# Redesigning a minibinder against a Brucella tail fiber protein

The target was a putative tail fiber protein from Brucella pseudogrignonensis, containing a gp53-like C-terminal domain.

Target sequence: MGGVDNAAYKKLPGGLIFQTGSVTQTGTDYRINFPSAFPTACMWVKARSTYPIEGIQYLGIATTGKTASGVDIRVRNMVNGGTVQPQGSVPVEWFAVGY

Starting binder: SEEFFDESGEPNEAYRELLVEALDKVLDELESNGGNLEKIAEILKDIVKRVPSKKGKKTAVEVVAWAMEVLYGENPEKVEKIMEEVYKVIEEE

Predicted complex (target, then binder):
């Protein structure tokens, strides 16, 4: 199951906000928009996948360029002892904290 | 005013940095070693000792607990046991 946005949003005392969601895109380099932009800043974001990895593959999901409104996702793999390659159509789960 | 919250009650830069450290260290432990309970509890105890406010300590525990359960699918009972141990340290201060 790919491409479904299963977002959750939670406010805590002190102005902290948590958001989570999931995304699957055919591309390997893309930006997600948080369901609700943080009023001030995204201070932390992590992304991962539960996509099954066969024995000689490693799946790497990087985040970069975080802003109050979103973050860039990069999906890569390494197969057969080769170089890092783009990997599309991987479900990505993300978690962001900010205020 | 407390050291880690500004006049409006929002977390200041120092507290935000400690929270990021807690999230990074705990989640790295979950990814690398499958979630050694003792190690996670030690990481959190170290972080909360460096936060002067009980409110700040408890908030950090809640954020990390939620990240463990929601993002990494950790067993709620396992997470609760870790957090109970950390809460005891918080209450001793």
């Amino acid at each position: 199951m790919g491409g479904v946005d299963n977002a959750a949003y939670k406010k805590l005392p002190g102005g902290l906000i948590f958001q989570t969601g999931s995304v699957t895109q055919t591309g390997t380099d893309y930006r997600i928009n948080f369901p609700s932009a943080f009023p001030t800043a995204c201070m932390w974001v992590k992304a991962r996948s539960t996509y099954p990895i066969e024995g000689i593959q490693y799946l790497g999901i990087a985040t970069t360029g975080k802003t109050a409104s979103g973050v860039d996702i990069r999906v890569r793999n390494m197969v057969n002892g080769g170089t890092v390659q783009p990997q599309g159509s991987v479900p990505v789960e993300w978690f962001a904290v900010g205020y | 005013s407390e050291e880690f919250f500004d006049e409006s009650g929002e977390p200041n830069e120092a507290y935000r940095e400690l929270l990021v450290e807690a999230l990074d260290k705990v989640l790295d432990e979950l990814e690398s070693n499958g979630g050694n309970l003792e190690k996670i509890a030690e990481i959190l105890k170290d972080i909360v000792k460096r936060v002067p406010s009980k409110k700040g300590k408890k908030t950090a525990v809640e954020v990390v607990a939620w990240a463990m359960e929601v993002l990494y699918g950790e067993n709620p009972e396992k997470v609760e046991k870790i957090m109970e141990e950390v809460y005891k340290v918080i209450e001793e201060e």

Every structure and binding outcome here was computed, and nothing was measured.

## 1. Y72E

After Y72E, the predicted interface was about as stable as before. Binder Tyr72, in helix 3, had rested against target Arg48. Glutamate might have paired with that arginine, yet it found no lasting partner. The starting design remained the current lead.

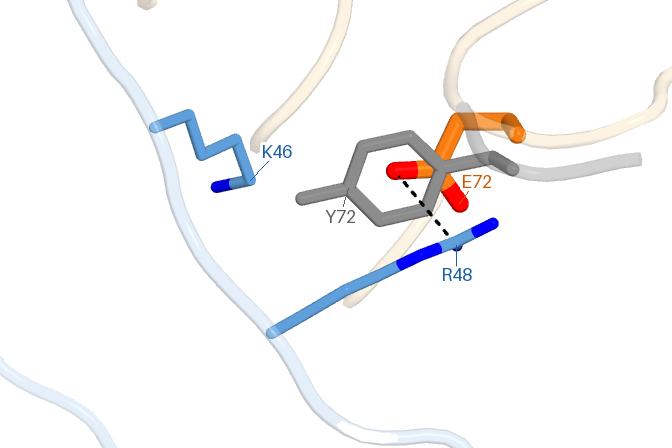
Y72E near target Lys46 and Arg48, with the old side chain gray, the new one orange and target residues blue. Each close-up shows one of several predicted models, with close polar atoms joined by dashes; the text counts only contacts that most of the models share.

## 2. L71K

The L71K variant underperformed the current lead in predicted binding. Next door in helix 3, Leu71 had lain against target Lys46, Arg48 and Phe95, its backbone hydrogen-bonding to Arg48. With lysine, no reliable binding arrangement emerged, plausibly because it brought positive charge to an already positive patch.

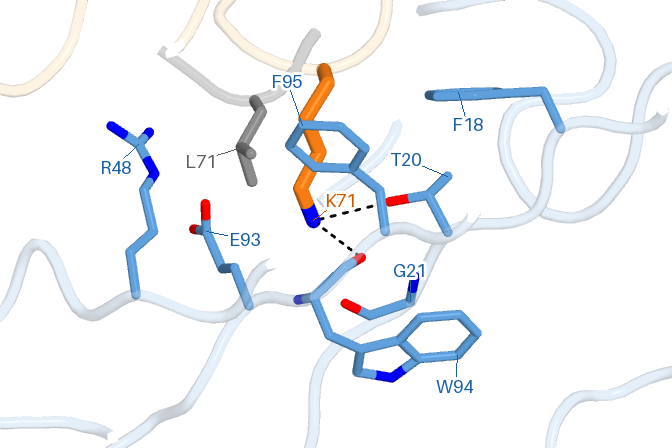
L71K near target Phe18, Thr20, Arg48, Glu93 and Phe95.

## 3. L23Y+E62I

Swapping in L23Y+E62I gave a weaker predicted binder, with no trustworthy placement on the target. Leu23, in helix 1, had pressed against target Trp44, while Glu62, in helix 3, had no regular partner. Tyrosine may have crowded the tryptophan, but the pair left the blame unresolved.

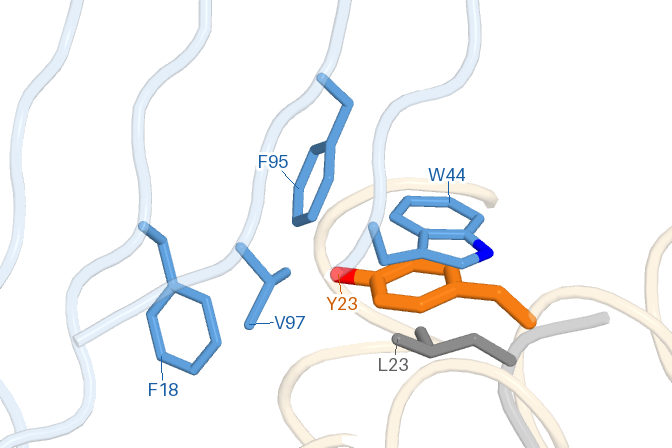
L23Y, overlaid on the earlier pose, near target Phe18, Trp44, Phe95 and Val97.

## 4. E10D+Y15K

With E10D+Y15K, the binder likely ranked alongside the current lead. Glu10, in the opening loop, had grazed target Gly14 and Tyr99, and Tyr15, in helix 1, had grazed target Leu16. Neither replacement kept those touches. The binder shifted, with Pro11 leaving target Leu16 and Phe5 meeting target Tyr99, perhaps an even trade.

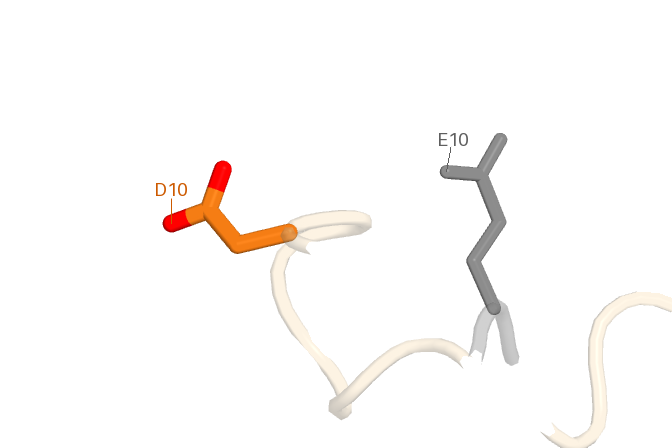
E10D, with the old binder overlaid on the new pose and no target residue close enough to draw.

## 5. D28Q

For D28Q, the predicted affinity held steady. Asp28 had only brushed target Lys46, and neutral glutamine made no lasting contact. The opposite charges had apparently contributed little.

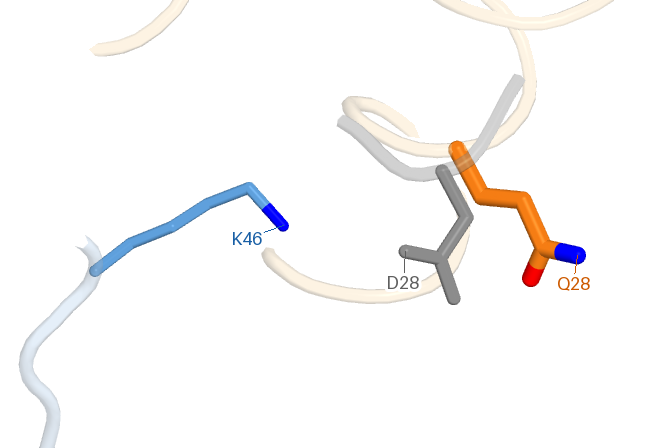
D28Q beside target Lys46.

## 6. V20A

V20A left the modelled interface roughly as stable as before. In helix 1, Val20 had touched target Met43 and Trp44. The smaller alanine kept only Trp44, while binder Trp66 picked up target Leu12. Valine's extra reach seemed dispensable.

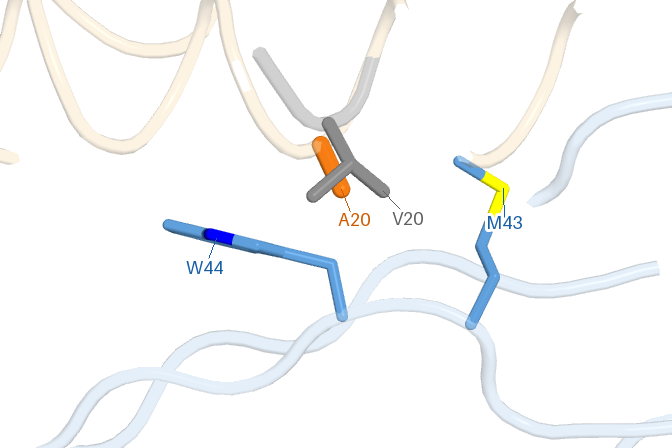
V20A beside target Met43 and Trp44.

## 7. L23H

The binder carrying L23H fell short of the current lead in predicted binding, and could not be placed reliably. This time position 23 changed alone. Leucine had offered target Trp44 a flexible hydrocarbon surface, and a rigid ring bearing polar atoms, like the earlier tyrosine, probably fitted poorly there.

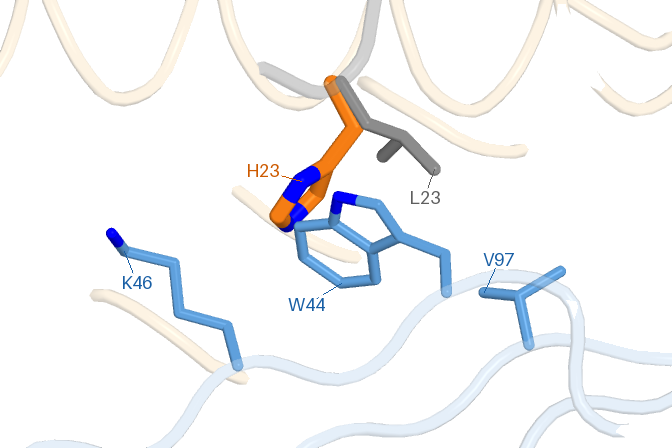
L23H, overlaid on the earlier pose, near target Trp44, Lys46 and Val97.

## 8. D24M+L27K

Introducing D24M+L27K made for a weaker predicted binder, without a dependable pose. Both helix 1 residues had engaged target Trp44, Asp24 through a hydrogen bond and Leu27 through nonpolar contact. Methionine is a poor hydrogen-bond acceptor, and lysine put charge where leucine had been, so either could have been responsible.

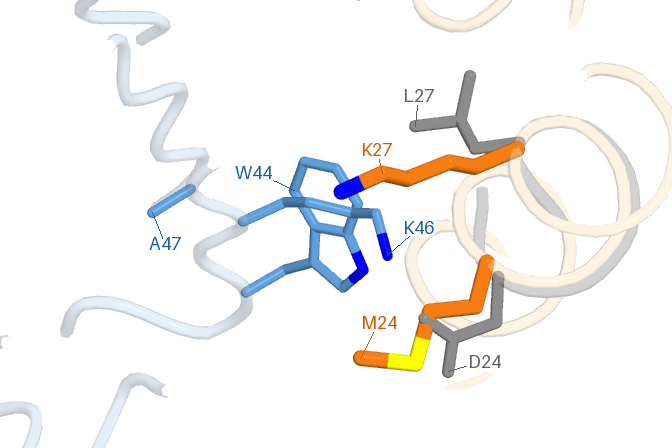
D24M+L27K, overlaid on the earlier pose, near target Trp44, Lys46 and Ala47.

## 9. Y72N

Y72N likely placed the binder level with the current lead. Asparagine only skimmed target Arg48, where tyrosine had rested, while binder Leu23 reached target Val97 and Val70 reached target Phe95. As with glutamate, the aromatic ring appeared optional.

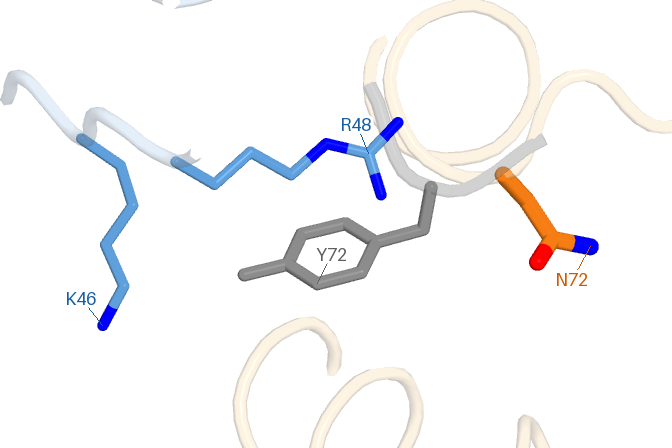
Y72N near target Lys46 and Arg48.

## 10. D24N+A67M

For D24N+A67M, the predicted affinity improved, and this variant became the current lead. Asn24 preserved the aspartate's hydrogen bond to target Trp44 without its charge. In helix 3, Ala67 had touched only target Phe95, whereas methionine spanned both Phe95 and Trp44, though binder Arg16 lost its hydrogen bond to target Tyr99. Filling space between aromatic rings was an attractive explanation, but neither replacement was tested alone.

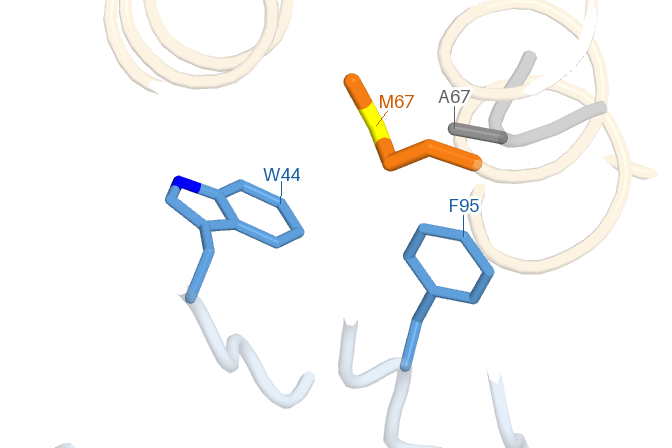
A67M beside target Trp44 and Phe95.

## 11. F4N

After F4N, the modelled interface was plausibly more stable, and the replacement was carried forward. Why? Neither phenylalanine nor asparagine at this loop position held on to the target, so any effect was presumably indirect. Nearby, binder Glu10 and Pro11 settled against target Tyr99, while Val70 left target Thr20.

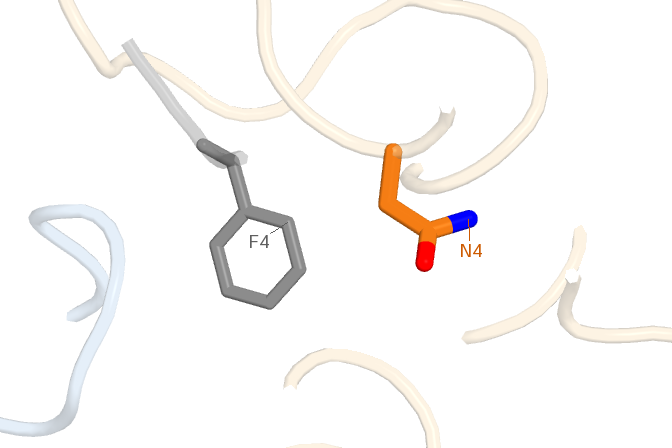
F4N, with the old binder overlaid on the new pose and no target residue close enough to draw.

## 12. E62H+Y87F

The E62H+Y87F variant outperformed the current lead in predicted binding and took its place. Glu62 had grazed target Leu12 and Pro13, but histidine made no persistent contact, and position 87, in helix 4, had none before or after. Elsewhere, binder Glu31 formed a salt bridge with target Arg48, Trp66 met target Leu12, and Val70 regained target Thr20. The contacts could not say which replacement helped.

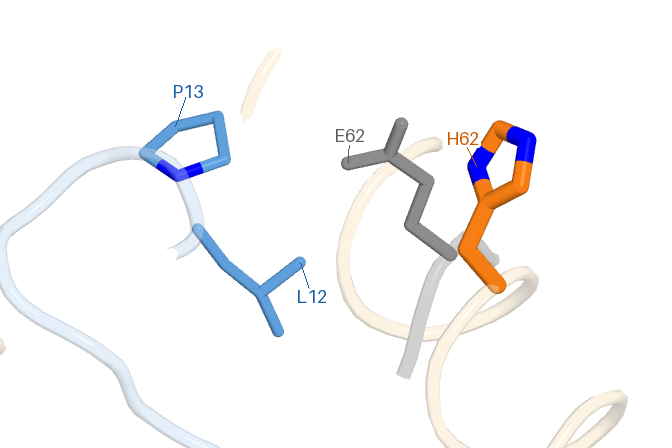
E62H near target Leu12 and Pro13.

## 13. V70H

Swapping in V70H left predicted binding much like the current lead's. Histidine kept valine's helix 3 contacts with target Thr20 and Phe95, although binder Val63 lost target Phe95 and Leu71 lost target Trp44. This site seemed to have room for a polar ring.

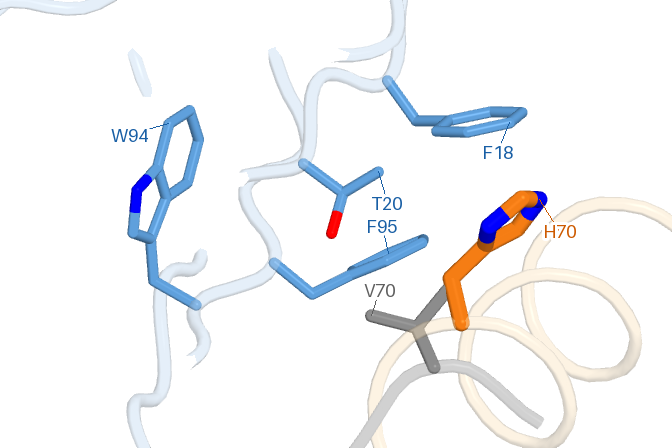
V70H near target Phe18, Thr20, Trp94 and Phe95.

## 14. K55F

With K55F, the binder likely ranked alongside the current lead. Both lysine and phenylalanine, early in helix 3, leaned on target Pro13, and the salt bridge from binder Glu31 to target Arg48 disappeared. An aromatic ring against proline brought no evident net gain.

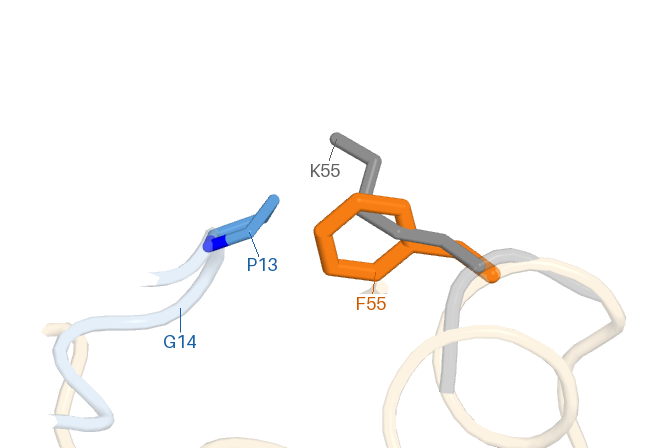
K55F beside target Pro13 and Gly14.

## 15. P11E+W66A

For P11E+W66A, the predicted affinity declined sharply. In the loop, Pro11 had sat against target Leu16 and Tyr99, and glutamate held neither. In helix 3, Trp66 had covered target Leu12, Phe18 and Phe95, while alanine touched only target Lys10. The binder shifted, and its Leu19 came away from target Leu16 and Met43. This variant alone could not separate the two effects.

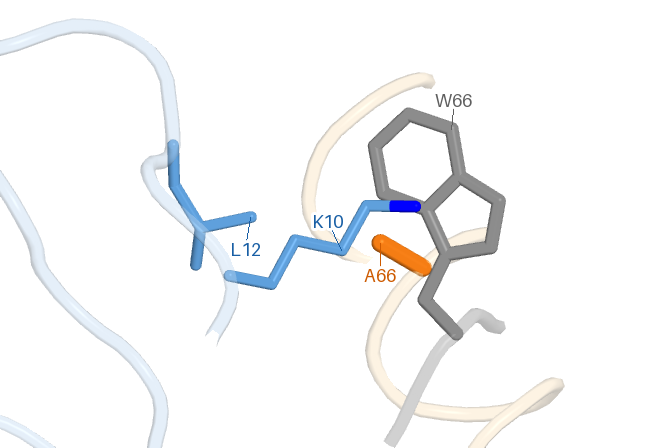
W66A near target Lys10 and Leu12, with the old binder overlaid on the new pose.

## 16. W66A

With W66A alone, the modelled interface was plausibly more stable, and this became the current lead. Alanine kept target Phe18 but gave up Leu12 and Phe95. Lost contacts did not explain a gain, though perhaps the smaller, helix-friendly residue let helix 3 sit more comfortably. The previous drop therefore pointed to P11E, alone or in combination.

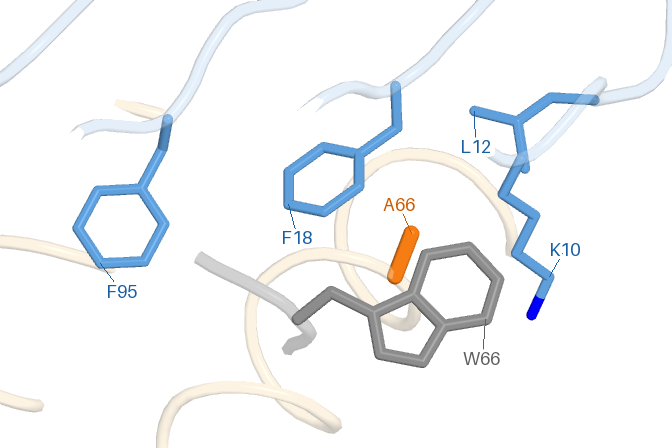
W66A near target Lys10, Leu12, Phe18 and Phe95.

## 17. V70H

Tried on this new background, V70H matched the current lead in predicted binding. Histidine retained valine's contacts with target Phe18 and Phe95 and added Thr20, while binder Leu71 reached target Ala47 and Arg48. The extra contact brought no clear advantage, and valine stayed.

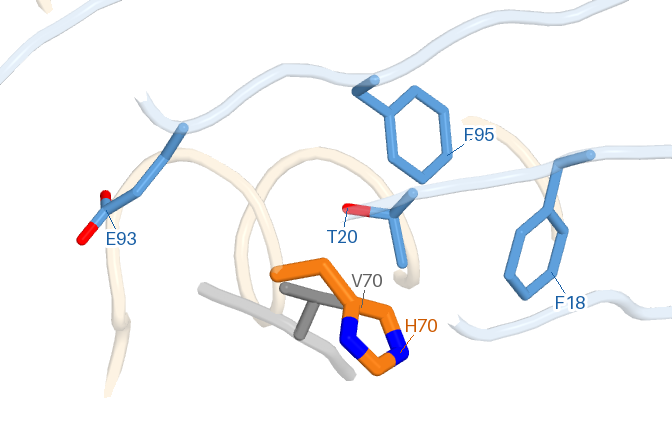
V70H near target Phe18, Thr20, Glu93 and Phe95.

## 18. V63A

Putting in V63A produced a weaker predicted binder. From helix 3, Val63 had nestled against target Leu12, Leu16 and Val97, whereas alanine merely brushed target Leu12 and Phe95. Removing valine's branches probably left this hydrophobic patch underfilled.

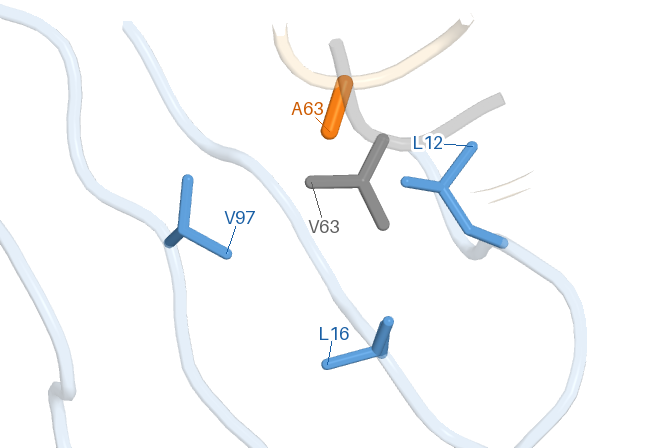
V63A near target Leu12, Leu16 and Val97.

## 19. V20T+V63A

With V20T+V63A, the binder likely ranked below the current lead. Threonine, similar to valine in shape, maintained the contact with target Trp44, while Ala63 again lost its hold on target Leu12, Leu16 and Val97. Since V63A had been unfavorable alone, it was the likelier cause.

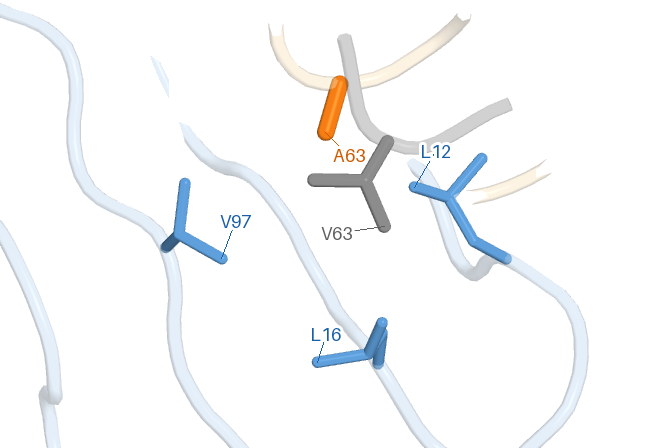
V63A, within the double variant, near target Leu12, Leu16 and Val97.

## What this target wants from a binder

The best design was variant 16, carrying F4N+D24N+E62H+W66A+A67M+Y87F. It was predicted to bind far better than the start, with a confidently modelled interface.

Final binder: SEENFDESGEPNEAYRELLVEALNKVLDELESNGGNLEKIAEILKDIVKRVPSKKGKKTAVHVVAAMMEVLYGENPEKVEKIMEEVFKVIEEE

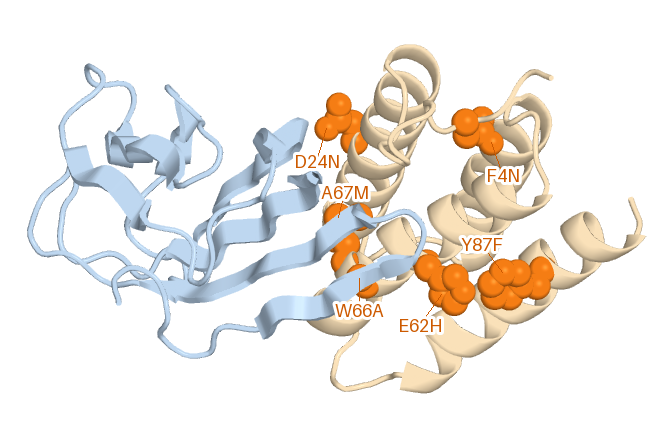
The final complex, with the target pale blue, the binder pale orange and side chains changed from the start as orange spheres.

The predictions favored nonpolar side chains fitted to the target's hydrophobic strands. On helix 1, that meant Leu23 and Leu27 against target Trp44, with Asn24 supplying a hydrogen bond. On helix 3, it meant Val63 on target Leu12, Leu16 and Val97, Met67 on target Phe18 and Trp44, and Leu71 on target Phe95. Bigger was not always better, since position 66 favored alanine over tryptophan.

Around that core, binder Pro11 lay on target Leu16 and Tyr99, while binder Glu31 and Glu69 paired with target Arg48 and Lys10, though those acids were never varied. Binder positions 20, 28, 55, 70 and 72 tolerated the single replacements tried.

The predictions argued against lysine at 71, histidine at 23 and alanine at 63. Less certainly, because they came only in pairs, they also discouraged glutamate at 11, tyrosine at 23, and methionine at 24 with lysine at 27.